# Designing a minibinder against a bacterial DUF3168 protein

The target was a bacterial DUF3168 domain-containing protein.

Target sequence: MAYPDAETVVCALLADIAPAVTYRTEKTPLPYIFVRRVGGSEDGITDRPIMRIETLAENRAASNDLMTQVRTRILNAACTTAGGALIDATTEVAGGQQAPYFNPEDRNIVSSYRFSFRHLPGTL

Starting binder sequence: MSKQDKLFKKFKKLVNKSDKAGKKMIKIAKKEIKDGKKDSAVDYVDAFTKAADATGASDGTKKKLRRLFHDAILSMMAQ

The two are predicted to dock like this:
């Protein structure tokens, strides 16, 4: 049995905070949460992706407020389910920060988290 | 003995018999699983997460109980 799709799981976990997406353009409506798998490892038993999360809203304060909600949700997600998958563990790798190469109108806040997933054996 | 029965027996052993929140959690989750005819690990964890939230226990106690049950499920799945 394969590991869960980490981006699908994280988008499902965050969907009621704001629209959670894995693809965006300049025209993507605000606010949104942008979710990407950017690294991690797996050992044949546990998949441990590093997930980059970006919040964008109408201004930097609103983006930071969304990130606070995202952080709380992710750090409370261990031993729960989302997107049809079990979440074994979550840890914060990097807290919210403004993205590098800012222009003064940038309002995105970026953080990253390590998730742990086991593949599921199916029916009990 | 069914896998469901083995799981609940294992979880009961892990929960202190004087732990009122743990007993309430087991009772709620068993009803949810039975009434919903649930049979997957994801459904079981979802039922237990809802049951833990319904106990009225402190956040720390709820986290501990969720971890105990989650680990019990994973232990059974590793066999």
């Amino acid at each position: 049995m394969a590991y869960p799709d980490a981006e699908t799981v994280v988008c499902a976990l965050l969907a009621d905070i704001a629209p959670a997406v894995t693809y965006r353009t300049e025209k993507t409506p605000l606010p949104y949460i942008f979710v990407r798998r950017v690294g991690g490892s797996e050992d044949g038993i546990t998949d441990r992706p590093i997930m980059r999360i970006e919040t964008l809203a109408e201004n930097r304060a609103a983006s930071n407020d969304l990130m606070t909600q995202v952080r709380t949700r992710i750090l409370n997600a261990a031993c729960t389910t989302a997107g049809g998958a079990l979440i074994d563990a979550t840890t914060e790798v990097a807290g919210g920060q403004q993205a590098p190469y800012f222009n003064p109108e940038d309002r995105n806040i970026v953080s990253s988290y390590r998730f742990s997933f086991r593949h599921l054996p199916g029916t009990l | 003995m069914s896998k469901q029965d083995k799981l609940f027996k294992k979880f009961k052993k892990l929960v202190n018999k004087s732990d009122k929140a743990g007993k309430k959690m087991i009772k709620i989750a068993k009803k949810e699983i039975k009434d919903g005819k649930k049979d997957s690990a994801v459904d079981y964890v979802d039922a237990f997460t809802k049951a833990a939230d319904a106990t009225g226990a402190s956040d720390g106690t709820k986290k501990k109980l969720r971890r105990l049950f989650h680990d019990a499920i994973l232990s059974m799945m590793a066999q």

All the structures and binding outcomes described here were computed by a model, and none was measured.

(1) The first variant combined the binder changes D39N and R66Y, and it underperformed the starting sequence in silico. The binder's D39, in a loop, had rested against target T123 and shared a backbone hydrogen bond with target L124, while R66, on binder helix 4, only grazed target C79 and T80. The variant could not be placed reliably on the target, leaving it unclear which change was responsible.

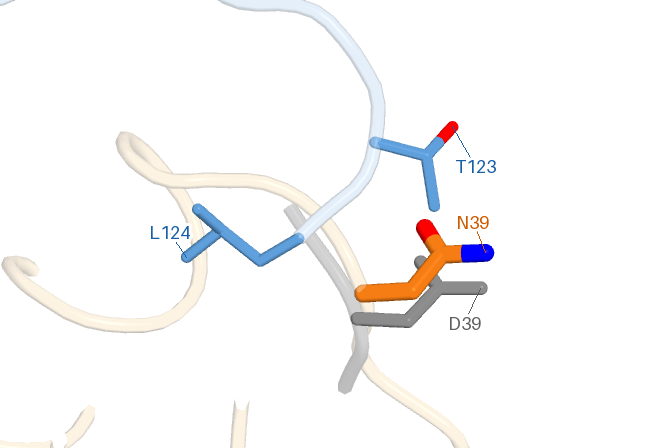
D39N beside target T123 and L124, with the old side chain in gray, the new one in orange and target residues in blue. Each close-up shows one of several predicted models, with close polar atoms joined by dashes; some don't hold up in repeat predictions, and the text doesn't count them.

(2) H70K with M77A, both on helix 4, was predicted to be strongly deleterious. The binder's H70 had nestled against target C79, L86 and D88 and hydrogen-bonded to D88, and its M77 had leaned on target P121. No dependable complex emerged. A flexible, charged lysine may be a poor substitute for a ring on this partly nonpolar patch, though its effect was not separated from that of trimming the methionine.

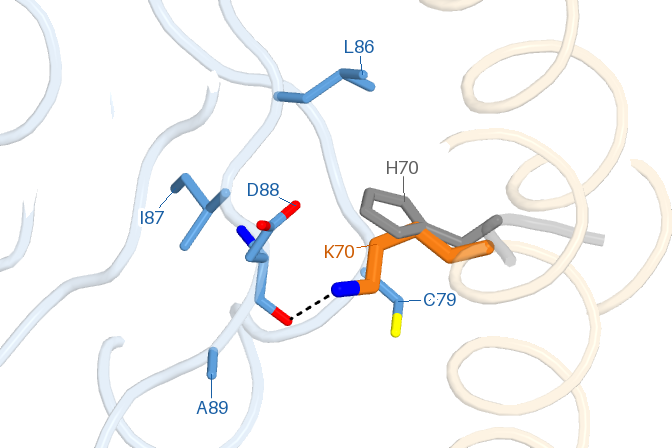
H70K among target C79, L86, I87, D88 and A89.

(3) With D39L, predicted binding was essentially unchanged. Leucine kept the backbone hydrogen bond to target L124, which needs no particular side chain, but gave up the packing against target T123. Elsewhere, binder K3 lost touch with L124, and target D88 gained both a salt bridge to binder R67 and a nearby like charge in binder D71. These gains and losses may have offset one another, and the change was not kept.

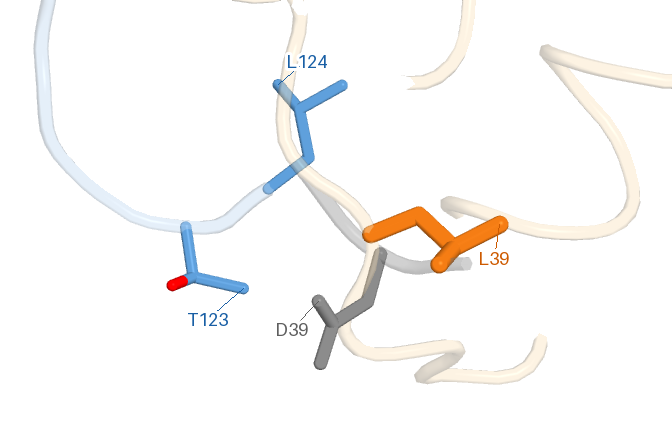
D39L next to target T123 and L124.

(4) The pair S40T and A41W, where the loop runs into helix 3, was predicted to be neutral. Both original residues had only skimmed the target. The new threonine settled against target T123, while the tryptophan lay against target P121 and L124 and formed a backbone hydrogen bond with target G122. Binder D39 meanwhile lost its packing on T123. The added contact brought no clear advantage, so the starting design remained the parent sequence.

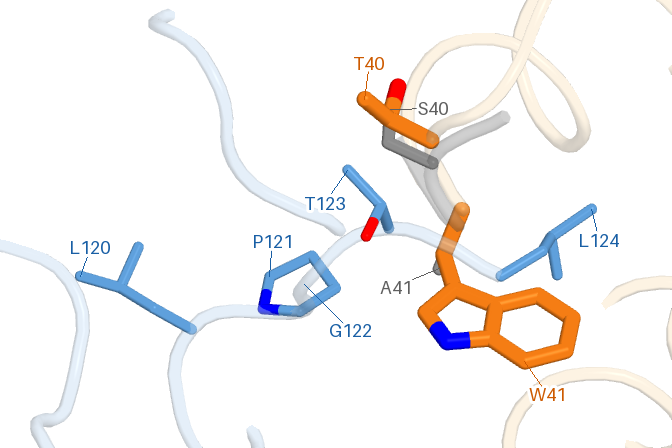
S40T and A41W along the target stretch from L120 to L124.

(5) Predicted binding was sharply reduced by K63Q and R66M on helix 4. Binder K63 had donated a hydrogen bond to target N76, whereas R66 lay at the fringe of the interface, near target C79 and T80. Each change removed a positive charge, which may have mattered, but the model found no convincing bound arrangement from which to judge.

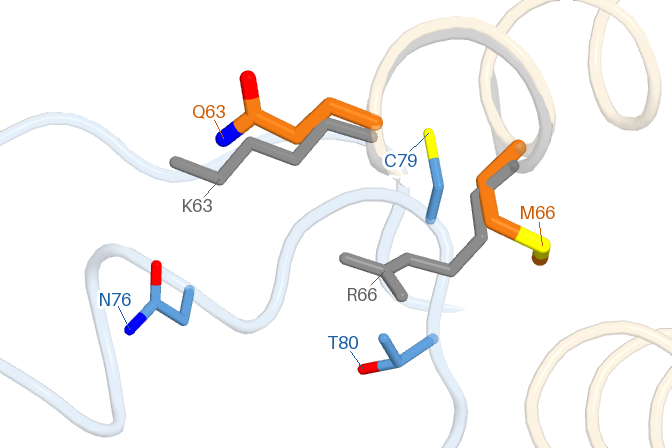
K63Q and R66M near target N76, C79 and T80, with the variant overlaid on the parent's pose.

(6) H70E alone was predicted to impair binding severely. It replaced the ring that had covered target C79 and L86 and hydrogen-bonded to target D88 with a negatively charged side chain. The variant's position on the target was uncertain, but a likely explanation is that glutamate both repelled D88 and offered little to the nonpolar surface beside it.

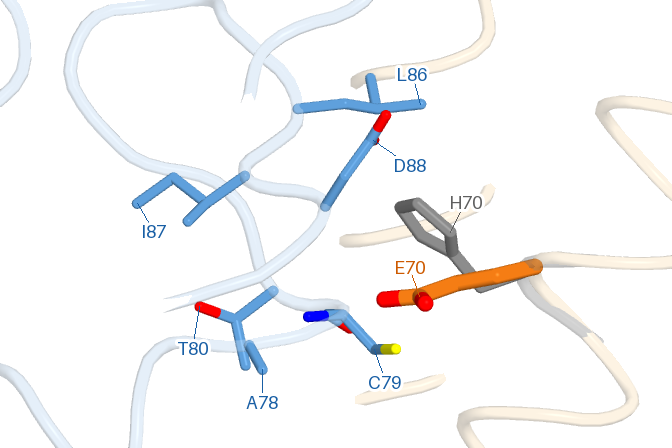
H70E overlaid on the parent's pose, with target residues including C79, L86 and D88.

(7) A variant carrying Y44M and H70W underperformed in silico. Y44, on binder helix 3, had pressed against target L124, and H70 had occupied the patch formed by target C79, L86 and D88. The new contacts could not be established. Tryptophan may have been too bulky for the site, methionine may have served L124 less well than tyrosine, or both.

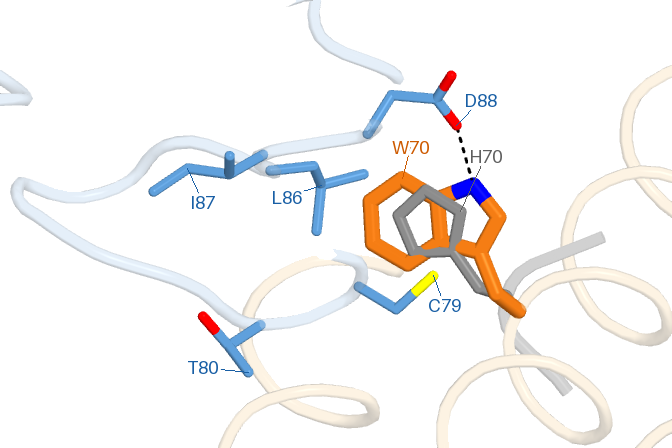
H70W with target C79, T80, L86, I87 and D88.

(8) Together, R66Y and L74A on helix 4 were predicted to be highly deleterious. Binder L74 had lain against target R118, whose long side chain offers nonpolar surface as well as charge, and alanine would probably fall short of it. However, the lightly engaged R66 was replaced too, and with no trustworthy model of the complex, the loss could not be assigned to either change.

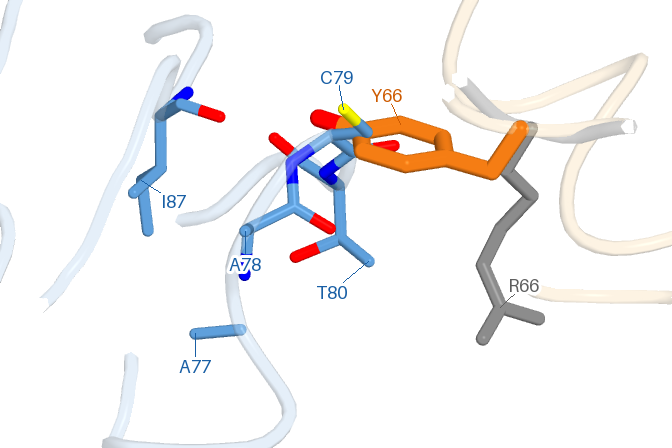
R66Y superimposed on the parent's pose, near target A77 to T80 and I87.

(9) D46K with R67V greatly reduced predicted binding. D46, on binder helix 3, had merely brushed target T81, but R67, on helix 4, had packed against target C79 and hydrogen-bonded to the backbone of target D88. Valine's short side chain cannot make that bond and is less comfortable in a helix. That is a plausible cause, although the variant had no well-defined placement and the charge reversal at 46 may have contributed.

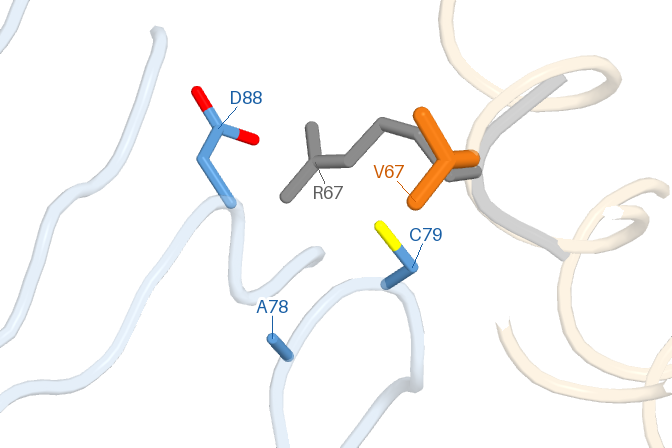
R67V laid over the parent's pose, beside target A78, C79 and D88.

(10) On its own, R66M was predicted to impair binding. The arginine had made only glancing contact with target C79 and T80, yet without it the binder no longer settled into a reliable position. The contacts do not explain this. The drop was smaller than in variant 5, suggesting that K63Q had done additional harm there.

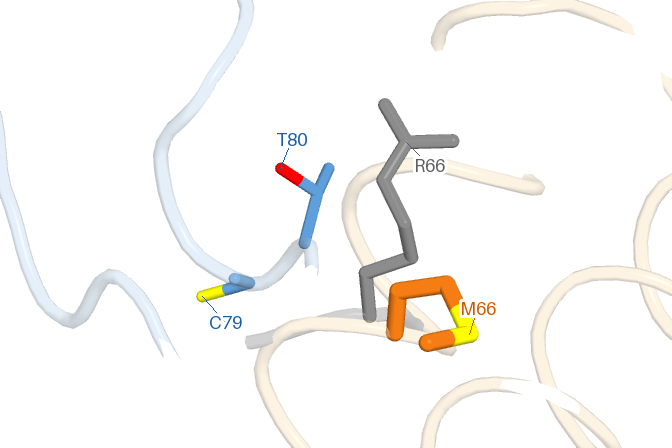
R66M close to target C79 and T80.

(11) The combination of V45L and R67W was predicted to be deleterious. V45, on binder helix 3, had fitted against target T80, T81 and L86, while binder R67 had reached past target C79 to the backbone of D88. Leucine might crowd the valine's site, and a rigid tryptophan might not reproduce arginine's reach, but the modelled complex was too uncertain to check either idea.

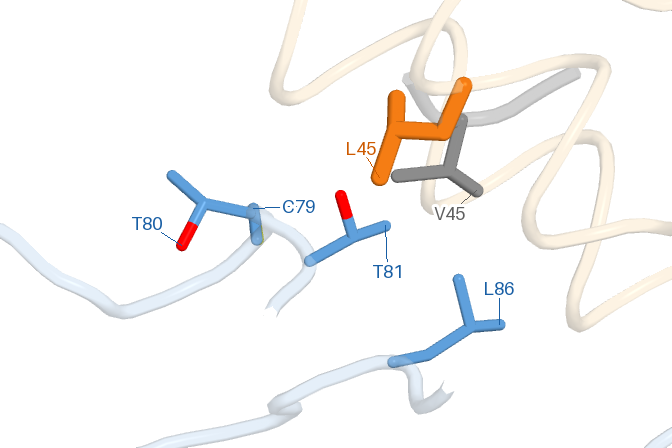
V45L with target C79, T80, T81 and L86.

(12) D39N by itself was predicted to improve binding, and this variant became the parent sequence. Asparagine preserved the packing against target T123 and the backbone hydrogen bond to target L124, while shedding a negative charge. Farther away, binder L74 gained contact with target L86 and P121, and binder V42 lost contact with target T81. A neutral side chain of aspartate's shape may suit this loop, since removing the charge with leucine had not helped. The result also pointed to R66Y as the liability in variant 1.

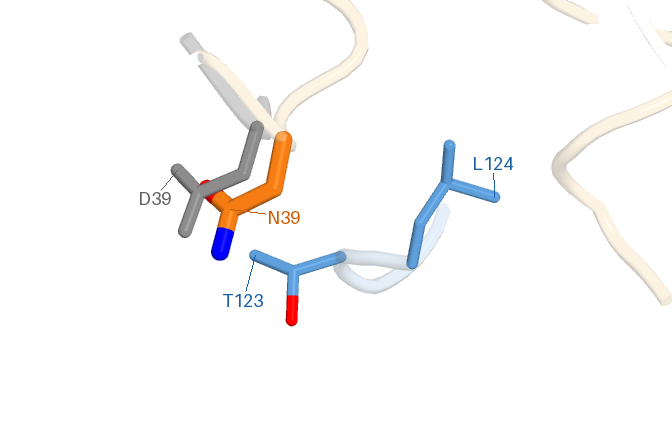
D39N alongside target T123 and L124.

(13) R67L underperformed the new parent sequence by a wide margin in silico. Leucine still touched target C79, but the arginine's hydrogen bond to the backbone of target D88 was gone, as was the salt bridge it made with D88 in this parent. Binder V42 regained target T81, evidently without making up the difference. As a single change, this was good evidence that position 67 needed arginine's polar tip as well as its nonpolar stem.

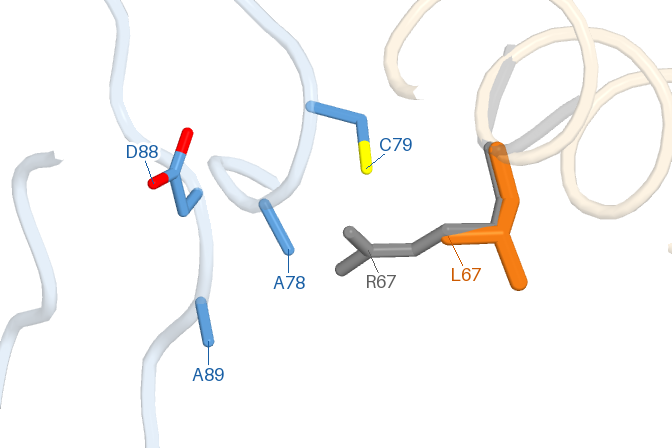
R67L among target A78, C79, D88 and A89.

(14) H70F with M77A was predicted to be strongly beneficial, and both changes joined D39N in the parent sequence. Phenylalanine gave up histidine's hydrogen bond to target D88 but spread across target C79, L86, I87 and D88. Alanine at 77 largely withdrew from target P121 and L124, and binder V42 exchanged contact with target L120 for T81. Neither change was tested alone. Still, M77A had also been present in variant 2, so a better-fitting nonpolar ring at 70 seems the likelier source of the gain.

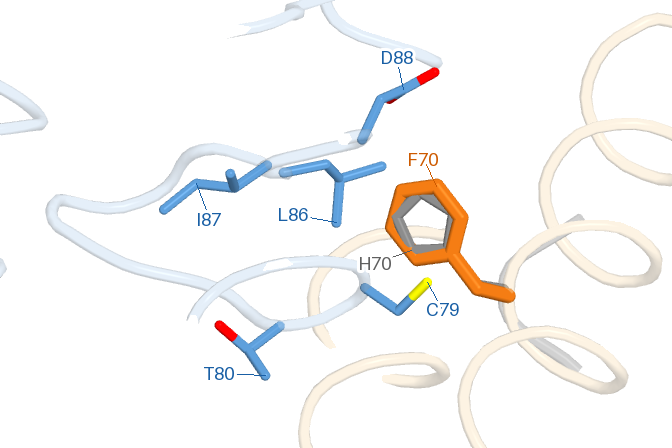
H70F with target C79, T80, L86, I87 and D88.

(15) Q4E, on helix 1, left predicted binding about the same. Neither glutamine nor glutamate made lasting contact with the target, which probably explains why the added charge was tolerated. A hydrogen bond appeared between binder D46 and target T81 without evident benefit, and the change was not carried forward.

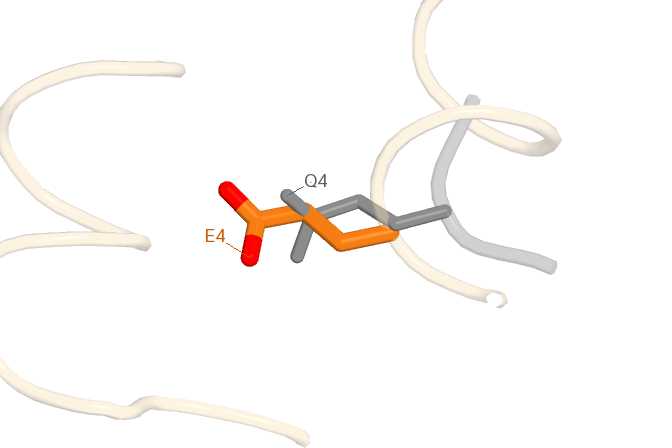
Q4E, with no target residue near enough to be drawn.

(16) D46A and F70A together were predicted to weaken binding drastically. Binder position 46 remained only loosely in touch with target T81, but alanine at 70 reached just C79 on the target, losing L86, I87 and D88. Other contacts shifted too: binder A41 and V42 picked up target L120, while V42 lost target L86 and binder V45 lost target T80. Removing the ring was probably the main cause, though D46A could not be ruled out.

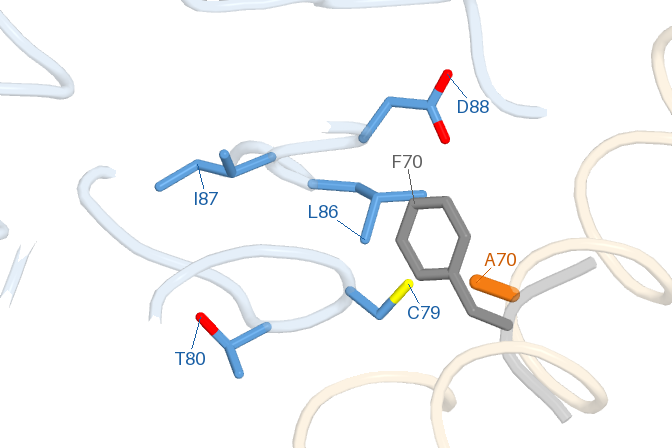
F70A with target C79, T80, L86, I87 and D88.

(17) The helix 3 changes A41N and D46Q markedly reduced predicted binding. Asparagine still lay against target P121 and bonded to the backbone of target G122, though no longer through the backbone-to-backbone link that alanine had made. Glutamine even gained packing and a hydrogen bond with target T81. However, binder N39 lost its hold on target T123 and L124, and binder L74 came away from target L86. Those losses may have outweighed the local gains.

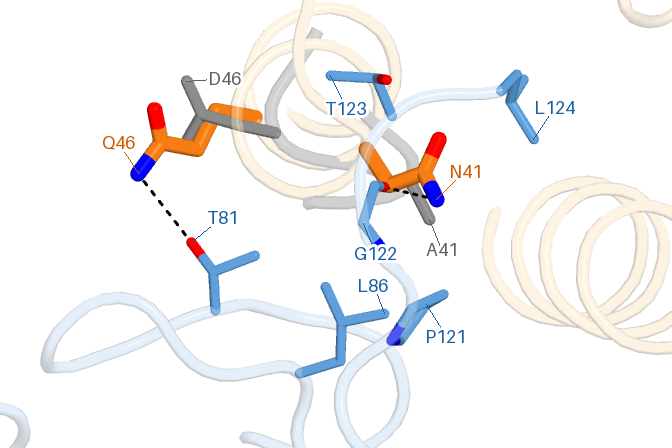
A41N and D46Q with target T81, L86 and P121 to L124.

(18) T55V was predicted to be neutral. This helix 3 position had no persistent contact with the target before or after the change, and valine is close to threonine in size and shape, so the interface presumably had little to adjust to. The parent sequence stayed as it was.

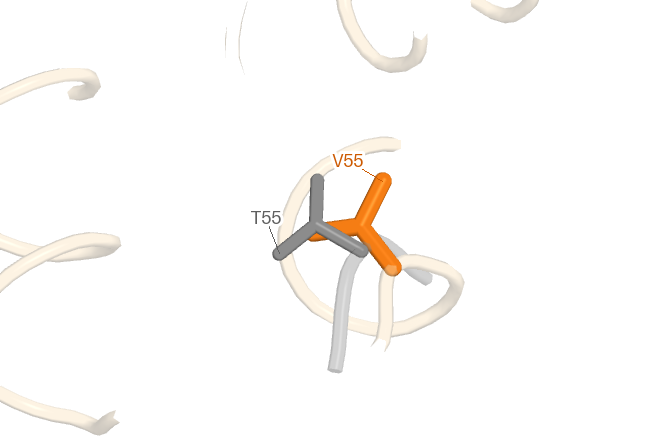
T55V, with no target residue within drawing distance.

(19) With Y44V and R66Y, the binder heavily underperformed in silico. Its Y44 had supported target L124, its R66 had scarcely met target C79, and the variant could not be positioned with any certainty. A short valine may have failed to reach L124, but every earlier replacement of R66 had also come with reduced predicted binding, so either change could have been responsible.

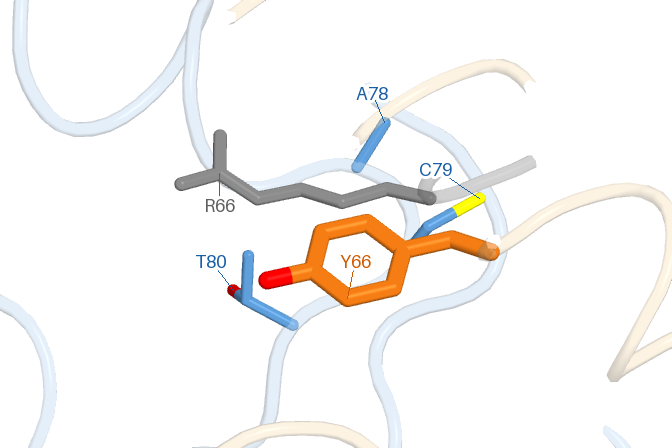
R66Y near target A78, C79 and T80.

The best design overall was variant 14, carrying D39N, H70F and M77A. It far outperformed the starting sequence in silico, and its interface was modelled with confidence.

Final binder sequence: MSKQDKLFKKFKKLVNKSDKAGKKMIKIAKKEIKDGKKNSAVDYVDAFTKAADATGASDGTKKKLRRLFFDAILSMAAQ

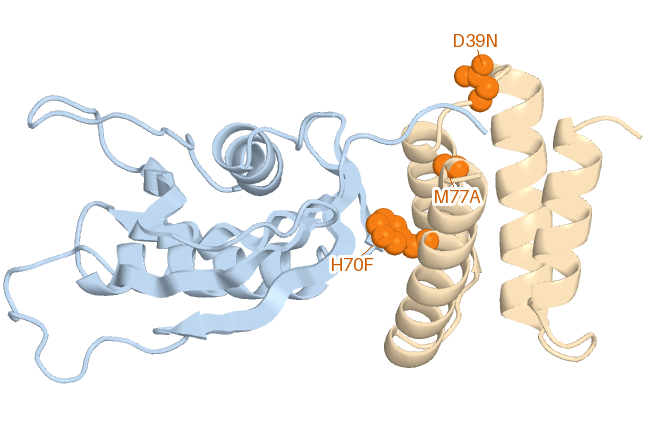
The final complex, with the target in pale blue, the binder in pale orange and the side chains from D39N, H70F and M77A as orange spheres.

The predictions favor a binder that covers the target's C79, L86, I87 and D88 patch from helix 4. At binder position 70 that means a medium-sized nonpolar ring: phenylalanine featured in the best design, whereas glutamate alone, and lysine, tryptophan or alanine alongside other changes, reduced predicted binding. Position 67 favors arginine, which can lie along target C79 while bonding to D88. Leucine at 74 extends the coverage to target L86 and R118, and position 77 can be as small as alanine, at least alongside F70.

On helix 3, the best model uses the compact V42 and V45 against the target surface around T80, T81, G84 and L86, with binder T49 also meeting T80. The target's P121 to L124 tail is held by backbone hydrogen bonds from binder N39 and A41, while binder K3, L7 and Y44 gather around L124. Asparagine is the favored residue at 39, and alanine at 41 and tyrosine at 44 are the cautious choices.

The predictions argue against a charged residue at binder position 70, a hydrophobic replacement for R67, and changes that pull N39 off the target's tail. They also favor keeping R66, although its slight contact does not reveal why, and more tentatively K63 and D46, which were only changed in combination. Extra contacts alone were no guarantee of better predicted binding, and the changes tried away from the interface made little difference.